Biochemist: Which surface of the target does this binder cover?

Structural biologist: An exposed strand near the N-terminus, one face of a helix, and nearby loops. The target is a RidA family protein from Tremellales, and the design is a 70-residue minibinder. All structures and binding outcomes here are computed predictions, not measurements.

Biochemist: The target sequence is: MFMGQRKAVGPASVFGSDVIVSGGLVFSAGAVGEDEQGKLVEGTVRDRTKAAMQVVERRLATVGLDWTDVVHVTIYLSKYEQDFAAFNQAYAEGLPKDVPPPVRICVGVAALYAGTDVELSVVAALRETAA

The starting binder is: DTKWERSMAVHLRRLKRRNEEEKYTVLFPEEPESLKRARRFIEMARKMNFEVKVEREGGFVFVTAKPKKQ

Here is the predicted structure of the unmutated complex.
Amino acid sequence: MFMGQRKAVGPASVFGSDVIVSGGLVFSAGAVGEDEQGKLVEGTVRDRTKAAMQVVERRLATVGLDWTDVVHVTIYLSKYEQDFAAFNQAYAEGLPKDVPPPVRICVGVAALYAGTDVELSVVAALRETAA
Amino acid sequence: DTKWERSMAVHLRRLKRRNEEEKYTVLFPEEPESLKRARRFIEMARKMNFEVKVEREGGFVFVTAKPKKQ
């Protein structure tokens, strides 16, 4: 199936879209460790990783997808050396076990929104209809 | 299904709180189970006092919820 043009899904904003569907792919804005009210969760990078993955899941629900449909993840850590091991454990625990894990890039960055420590960017694939 | 409905409710509640966001669009494949979800989303949005617009394109149904103006 081919849509021809990009489609914005989710909220509209002058600064960007939360979700874009194009070419059978779903591009999501960065997700930080926020709760359902949009507040950064307290605790460690482990807690914020779990919360960020839930933000991703809620965004994917707007296109009828979940983590099993994610094919690419970019991870940004503002304290890479300190937090990588704890992040990695929480991330692995949050992944579905019955599909191959997505392609992954994890890098350190100087700063993230509101001084948080982890942010995720994902690309998912729309489910195909049998040819 | 309850998890999906909770996710939609979260998105609609956030829409009411944010002054810069005028609408929220959800995508549904044109398949029987997905269309049942679309109808449930429409019902939820209307109960929460949103205006709803439905568009069909390319084998998908797009449902857009927009807060009513004050």
């Amino acid at each position: 199936m081919f849509m021809g043009q990009r489609k914005a899904v989710g909220p509209a904003s002058v600064f960007g879209s939360d979700v874009i569907v194009s070419g059978g792919l779903v591009f999501s804005a960065g997700a930080v460790g926020e709760d359902e009210q949009g507040k950064l969760v307290e605790g460690t990078v482990r807690d914020r990783t779990k919360a960020a993955m839930q933000v991703v899941e809620r965004r994917l629900a707007t296109v009828g997808l979940d983590w099993t449909d994610v094919v690419h993840v970019t991870i940004y850590l503002s304290k890479y050396e300190q937090d990588f091991a704890a992040f990695n454990q929480a991330y692995a625990e949050g992944l579905p076990k019955d599909v191959p894990p997505p392609v992954r890039i994890c890098v350190g960055v100087a700063a993230l929104y509101a001084g948080t420590d982890v942010e995720l960017s994902v690309v998912a694939a729309l489910r195909e209809t049998a040819a | 299904d309850t998890k999906w409905e909770r996710s939609m409710a979260v998105h609609l509640r956030r829409l009411k709180r944010r002054n810069e966001e005028e609408k929220y669009t959800v995508l549904f494949p044109e398949e029987p189970e997905s269309l049942k979800r679309a109808r449930r989303f429409i019902e939820m949005a209307r109960k929460m006092n949103f205006e709803v617009k439905v568009e069909r394109e390319g084998g998908f149904v797009f449902v857009t919820a927009k807060p009513k103006k004050q």

Trp4, in the binder's first helix, rests on target Ala61 and hydrogen-bonds to its backbone. Should I expect W4Y to leave binding intact, or change it?

Structural biologist: Expect a change, much for the worse. The mutant has no reliable predicted placement on the target. Tyrosine probably cannot reproduce the indole's combination of packing and hydrogen-bond geometry. Trp4 stays.

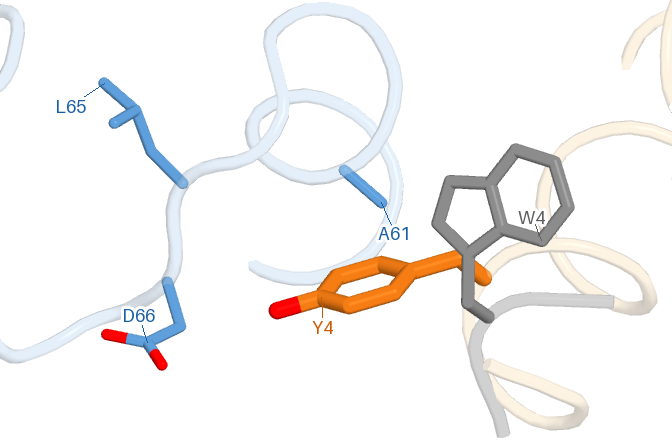
W4Y is shown with the old side chain gray, the new one orange, and target Ala61, Leu65 and Asp66 blue. The close-ups each come from a single predicted structure, whose polar contacts are dashed; the text counts only contacts that most of the models share.

Biochemist: Leu27, on the binder's first strand, touches target Val9 and Val63 and shares a backbone hydrogen bond with Thr62. Is L27M predicted to bind worse than the running best?

Structural biologist: No, better, and it becomes the running best. Met27 keeps the backbone bond and target Val63, and reaches Val21 in place of Val9. Binder Lys23 also gains a backbone bond to target Ala12. Flexible methionine may fit this hydrophobic patch in a way that lets the strands pair further.

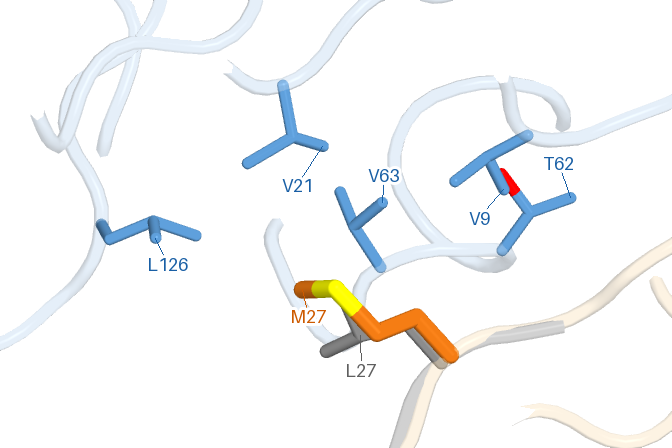
L27M is shown with target Val9, Val21, Thr62, Val63 and Leu126.

Biochemist: With Met27 against target Val21 and Val63, would M27F be a gain or a loss?

Structural biologist: A large predicted loss, with no dependable bound arrangement. Phenylalanine is hydrophobic too, but its rigid ring is probably too broad here. Met27 remains.

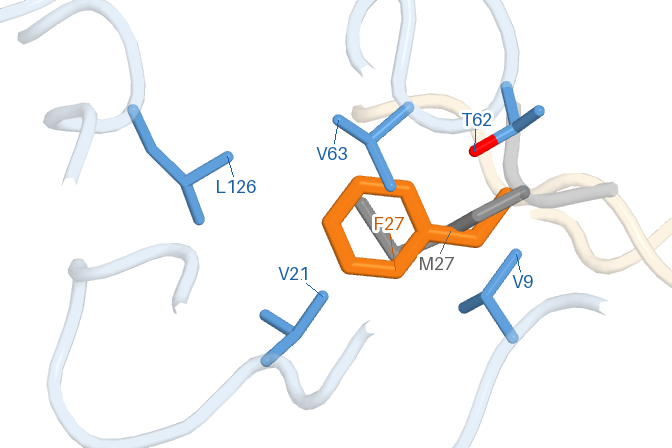
M27F is shown with target Val9, Val21, Thr62, Val63 and Leu126.

Biochemist: Glu22, in a binder loop, only grazes target Ala12. Should I expect E22S to change binding?

Structural biologist: Yes, for the better in the prediction, so it is carried forward. Ser22 makes no consistent target contact. Binder Tyr24 gains a hydrogen bond to target Thr62, while binder Met8 loses touch with that threonine. These contacts do not clearly explain the gain.

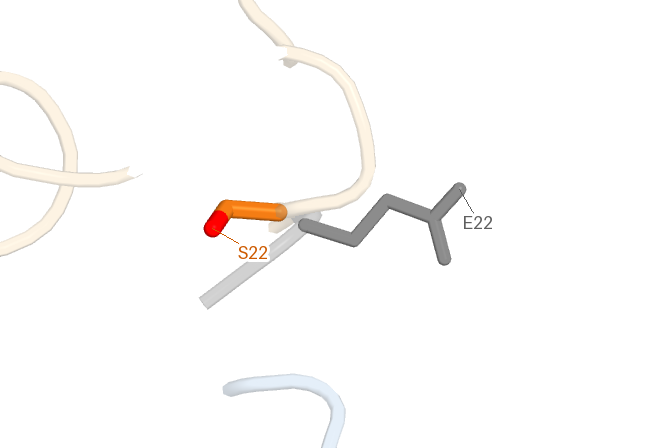
E22S is shown with no target residue near enough to draw.

Biochemist: Phe60, on the binder's third strand, brushes target Met1 and Leu126. Is F60Y predicted to bind worse than the running best?

Structural biologist: No, about equally, and Phe60 stays. Tyrosine just skims target Leu126, so its added hydroxyl seems to contribute little.

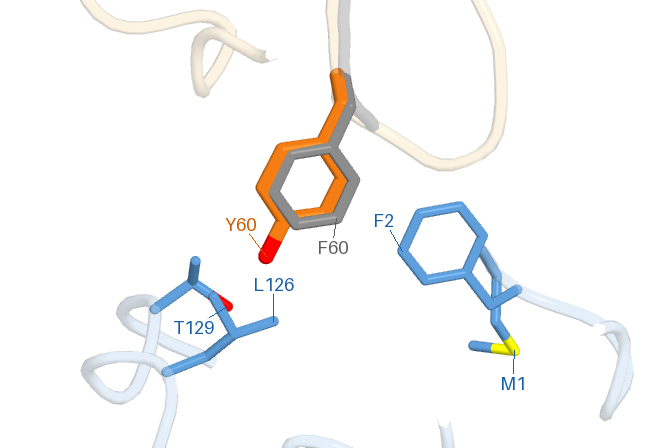
F60Y is shown with target Met1, Phe2, Leu126 and Thr129.

Biochemist: On the same strand, Phe62 lies against target Lys7 and Val9. Would F62W be a gain or a loss?

Structural biologist: A heavy predicted loss. The mutant cannot be placed with confidence, perhaps because the larger indole crowds the target strand. Phe62 is retained.

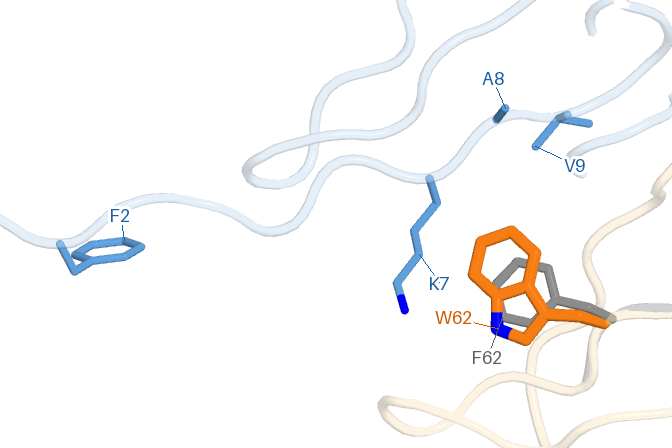
F62W is shown with target Phe2, Lys7, Ala8 and Val9.

Biochemist: Binder Met27 touches target Val21 and Val63, and its backbone bonds to Thr62. Should I expect M27N to leave binding intact?

Structural biologist: No, predicted binding is far worse, and no convincing complex emerges. Short, polar asparagine likely suits the valines poorly. Taken with leucine and phenylalanine, this suggests a need for a pliable, nonaromatic hydrophobic side chain. Met27 stays.

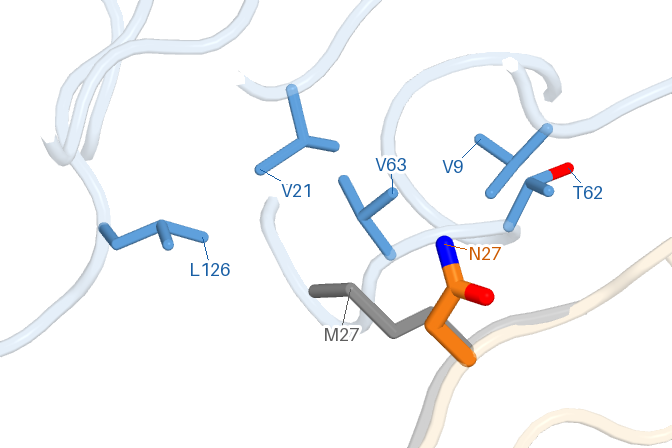
M27N, laid onto the earlier design's pose, is shown with target Val9, Val21, Thr62, Val63 and Leu126.

Biochemist: Tyr24, on the binder's first strand, contacts target Gly10, Pro11 and Thr62, hydrogen-bonding to the threonine. Is Y24L predicted to bind worse?

Structural biologist: No, better, and it joins the running best. Leu24 keeps only target Gly10 and Pro11. Binder Arg6 regains a salt bridge to target Glu36, Met8 returns to target Thr62, and His11 reaches target Pro11. Meanwhile, binder Trp4 and Phe62 lose their packing against target Ala61 and Val9, respectively. The smaller side chain may let the binder's helix settle more favorably, outweighing the lost hydrogen bond.

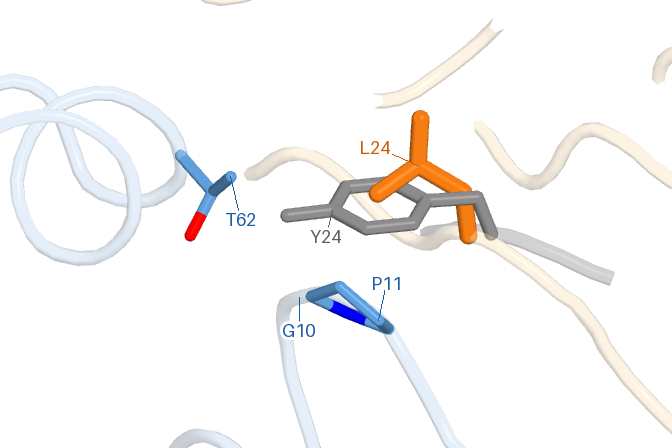
Y24L is shown with target Gly10, Pro11 and Thr62.

Biochemist: Ser7, in that helix, leans on target Arg58. Would S7D be a gain or a loss?

Structural biologist: Neither, as modelled. Aspartate touches the same arginine but forms no salt bridge, so a nearby opposite charge is apparently not enough. Ser7 stays.

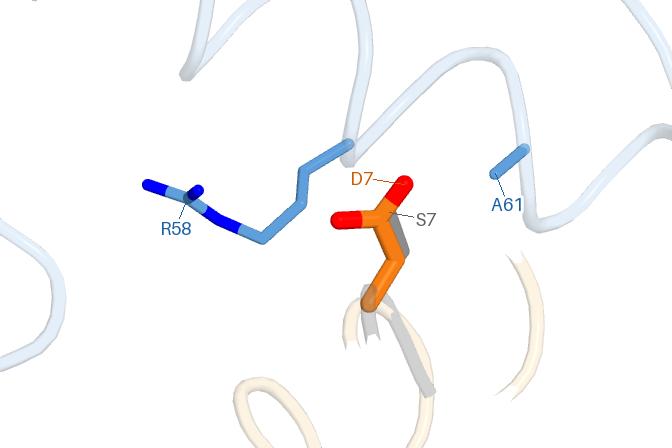
S7D is shown with target Arg58 and Ala61.

Biochemist: A turn along the helix, Val10 meets target Glu36 and Arg58. Should I expect V10I to leave binding intact, or change it?

Structural biologist: Expect it intact. Isoleucine has the same partners, and its extra carbon seems to add nothing useful. Val10 remains.

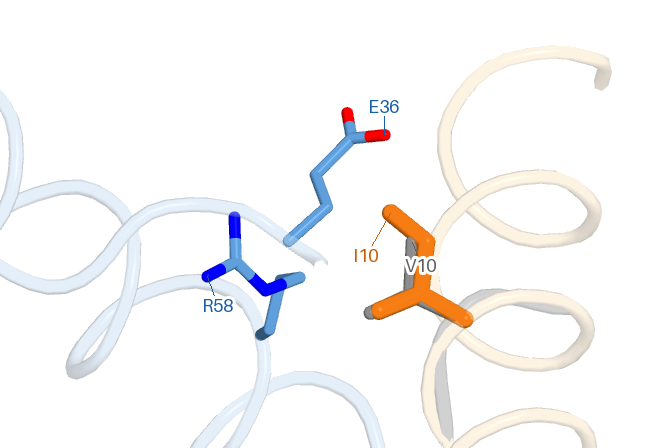
V10I is shown with target Glu36 and Arg58.

Biochemist: Met8, also in the binder's helix, covers target Ala61 and Thr62. Is M8H predicted to bind worse than the running best?

Structural biologist: Yes, far worse, so Met8 stays. Histidine touches both residues, but binder Trp4 loses its hydrogen bond to target Ala61, and binder His11 loses contact with target Thr62. A stiff, polar ring may disturb neighbors that methionine accommodates.

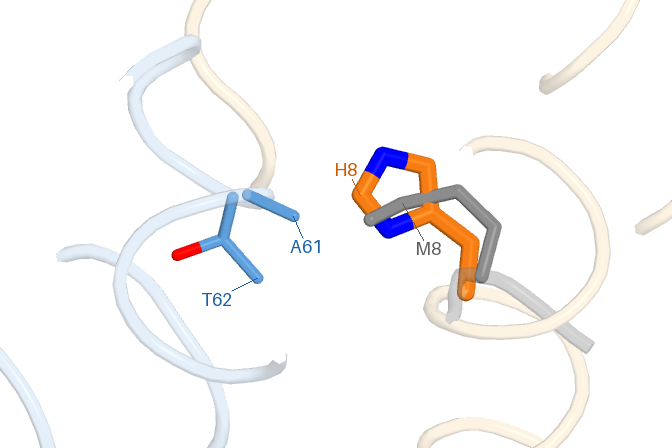
M8H is shown with target Ala61 and Thr62.

Biochemist: Glu57, on the binder's second strand, forms a salt bridge with target Lys7. Would E57D be a gain or a loss?

Structural biologist: Neither is predicted, and binder Glu57 stays. Aspartate keeps the bridge and also lies against the lysine, while binder Phe60 and Phe62 lose contact with target Phe2. Either length of acid seems to serve.

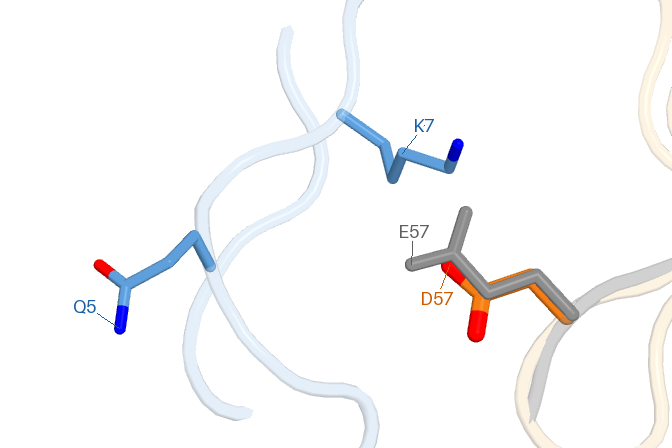
E57D is shown with target Gln5 and Lys7.

Biochemist: Gly58, in a binder loop, scarcely reaches target Met1 and Phe2. Should I expect G58L to change binding?

Structural biologist: No, predicted binding holds level, and Gly58 remains. Leucine does pack against both residues, but contact with a possibly mobile chain end may be worth little.

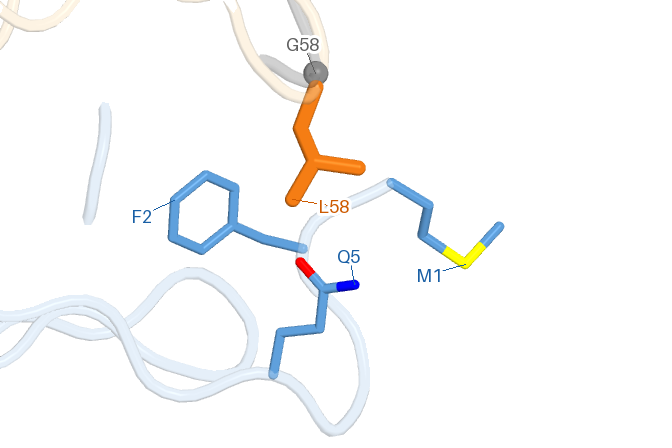
G58L is shown with target Met1, Phe2 and Gln5.

Biochemist: Thr25, on the binder's first strand, touches target Val9 and pairs with the backbone of Gly10. Is T25V predicted to bind worse?

Structural biologist: No, it is equivalent, so Thr25 stays. Valine preserves both interactions. Binder Trp4 regains packing on target Ala61, while binder Glu21 leaves target Val14. Both side chains are beta-branched and suit a strand, which probably matters more than the hydroxyl.

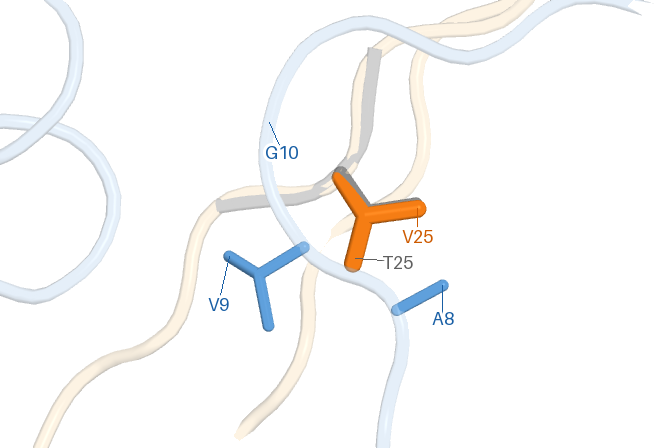
T25V is shown with target Ala8, Val9 and Gly10.

Biochemist: Back at binder Ser7, beside target Arg58, would S7Q be a gain or a loss?

Structural biologist: Neither, by prediction. Glutamine keeps that contact and adds target Ala61. Serine, aspartate and glutamine fare alike, suggesting a position tolerant of varied polar residues. Ser7 is kept.

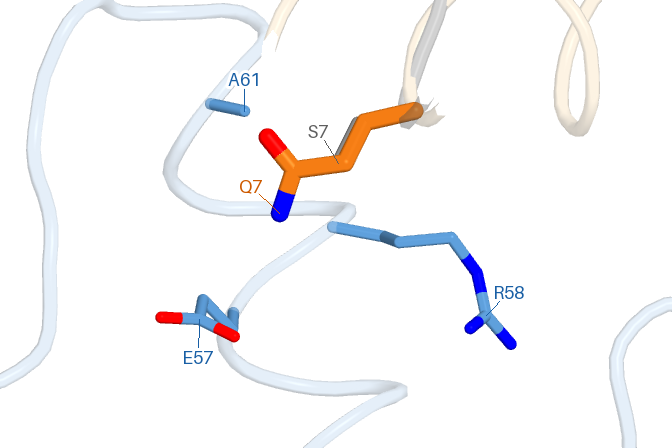
S7Q is shown with target Glu57, Arg58 and Ala61.

Biochemist: Arg6, in the binder's helix, makes a salt bridge with target Glu36. Should I expect R6S to leave binding intact?

Structural biologist: Yes, it is predicted intact, although serine has no lasting target contact. Binder Arg13 also pairs with that glutamate in the running best, which may make this bridge dispensable. Arg6 stays.

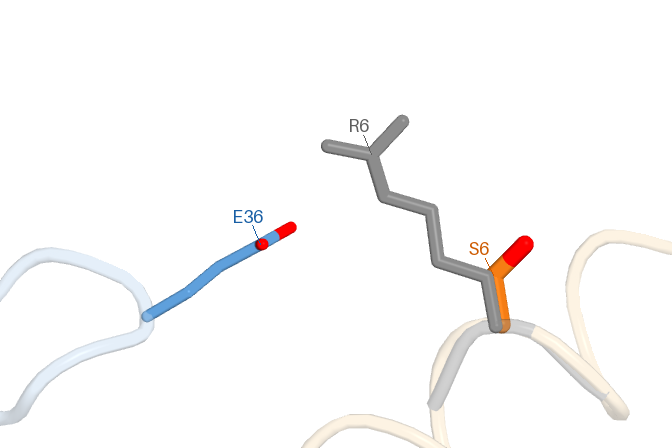
R6S is shown with target Glu36.

Biochemist: His11, in the same helix, sits against target Pro11, Arg58 and Thr62 and hydrogen-bonds to the arginine's backbone. Is H11N predicted to bind worse?

Structural biologist: Yes, worse, so His11 remains. Asparagine keeps the hydrogen bond but none of the packing. Binder Glu21 and Lys23 also stop packing against target Val14 and Ala12, though binder Trp4 regains packing on target Ala61. The ring's surface appears to matter beyond its hydrogen bond.

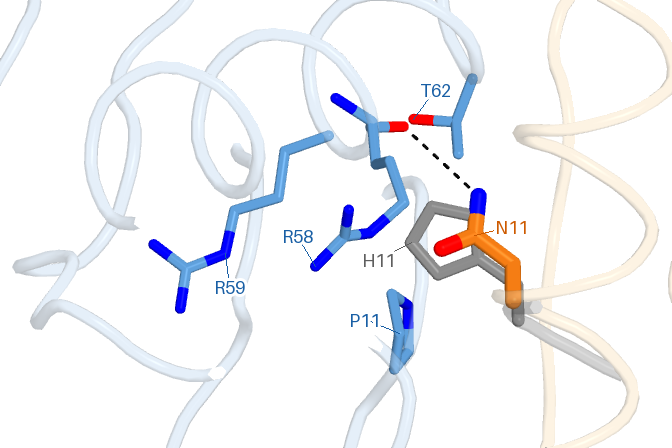
H11N is shown with target Pro11, Arg58, Arg59 and Thr62.

Biochemist: Glu21, in a binder loop, rests on target Val14. Would E21Q be a gain or a loss?

Structural biologist: Neither, as computed. Glutamine only brushes target Pro11 and Ala12, and binder Phe60 loses target Phe2. The charge seems unimportant here, and Glu21 stays.

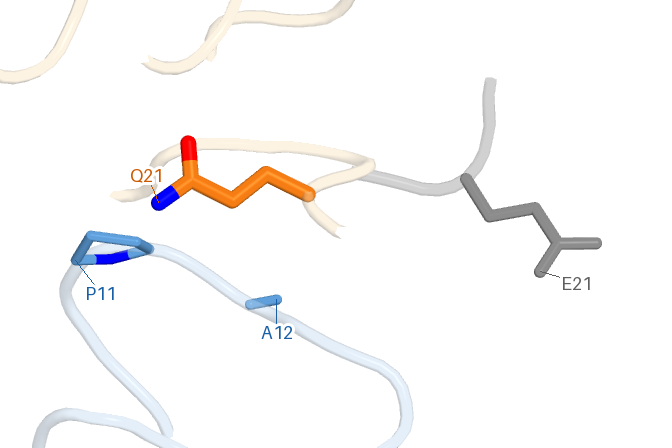
E21Q, with the old binder laid onto the new pose, is shown with target Pro11 and Ala12.

Biochemist: Glu31, in another binder loop, makes glancing contact with target Thr129. Should I expect E31Q to change binding?

Structural biologist: No, expect about the same. Glutamine's contact is just as faint, probably too peripheral to matter. Glu31 remains.

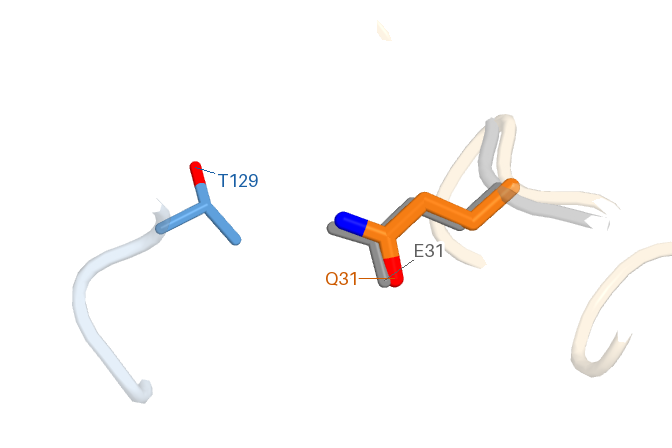
E31Q is shown with target Thr129.

Biochemist: Which design is best overall?

Structural biologist: The one carrying the replacements L27M, E22S and Y24L. It is predicted to bind far better than the start, with a confidently modelled interface.

Its sequence is: DTKWERSMAVHLRRLKRRNEESKLTVMFPEEPESLKRARRFIEMARKMNFEVKVEREGGFVFVTAKPKKQ

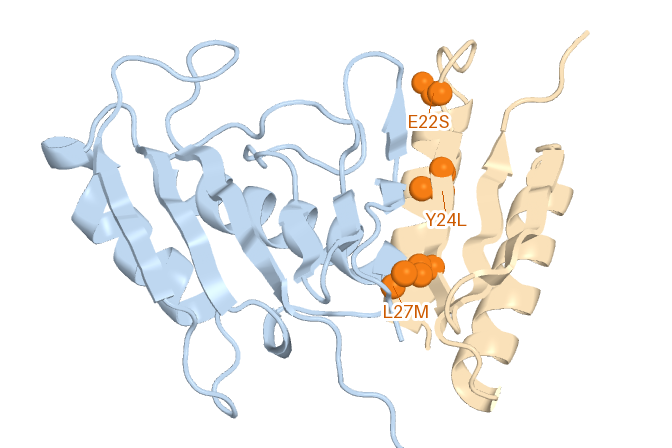
The whole final complex is shown with the target pale blue, the binder pale orange, and side chains that differ from the start as orange spheres.

Biochemist: What does this target want from a binder?

Structural biologist: The predictions favor a strand whose backbone, at binder positions 23, 25 and 27, bonds to target Ala12, Gly10 and Thr62. Along it, they prefer leucine to tyrosine at 24, over target Gly10 and Pro11, and flexible, hydrophobic methionine at 27, by target Val63. Serine beats glutamate at binder position 22, for unclear reasons.

Against the target helix, they favor binder Trp4 for its hydrogen-bonding indole, Met8 for pliable packing, and His11 for a ring that both packs and hydrogen-bonds. Binder Phe62 supplies a suitably sized aromatic ring beside target Lys7, which pairs with either acid at binder position 57.

On the binder, they argue against tyrosine at 4, histidine at 8, asparagine at 11, phenylalanine or asparagine at 27, and tryptophan at 62. The replacements at 6, 7, 10, 21, 25, 31, 58 and 60 make little difference, so the predictions favor a good fit at the center of the interface over extra contacts or charges around it.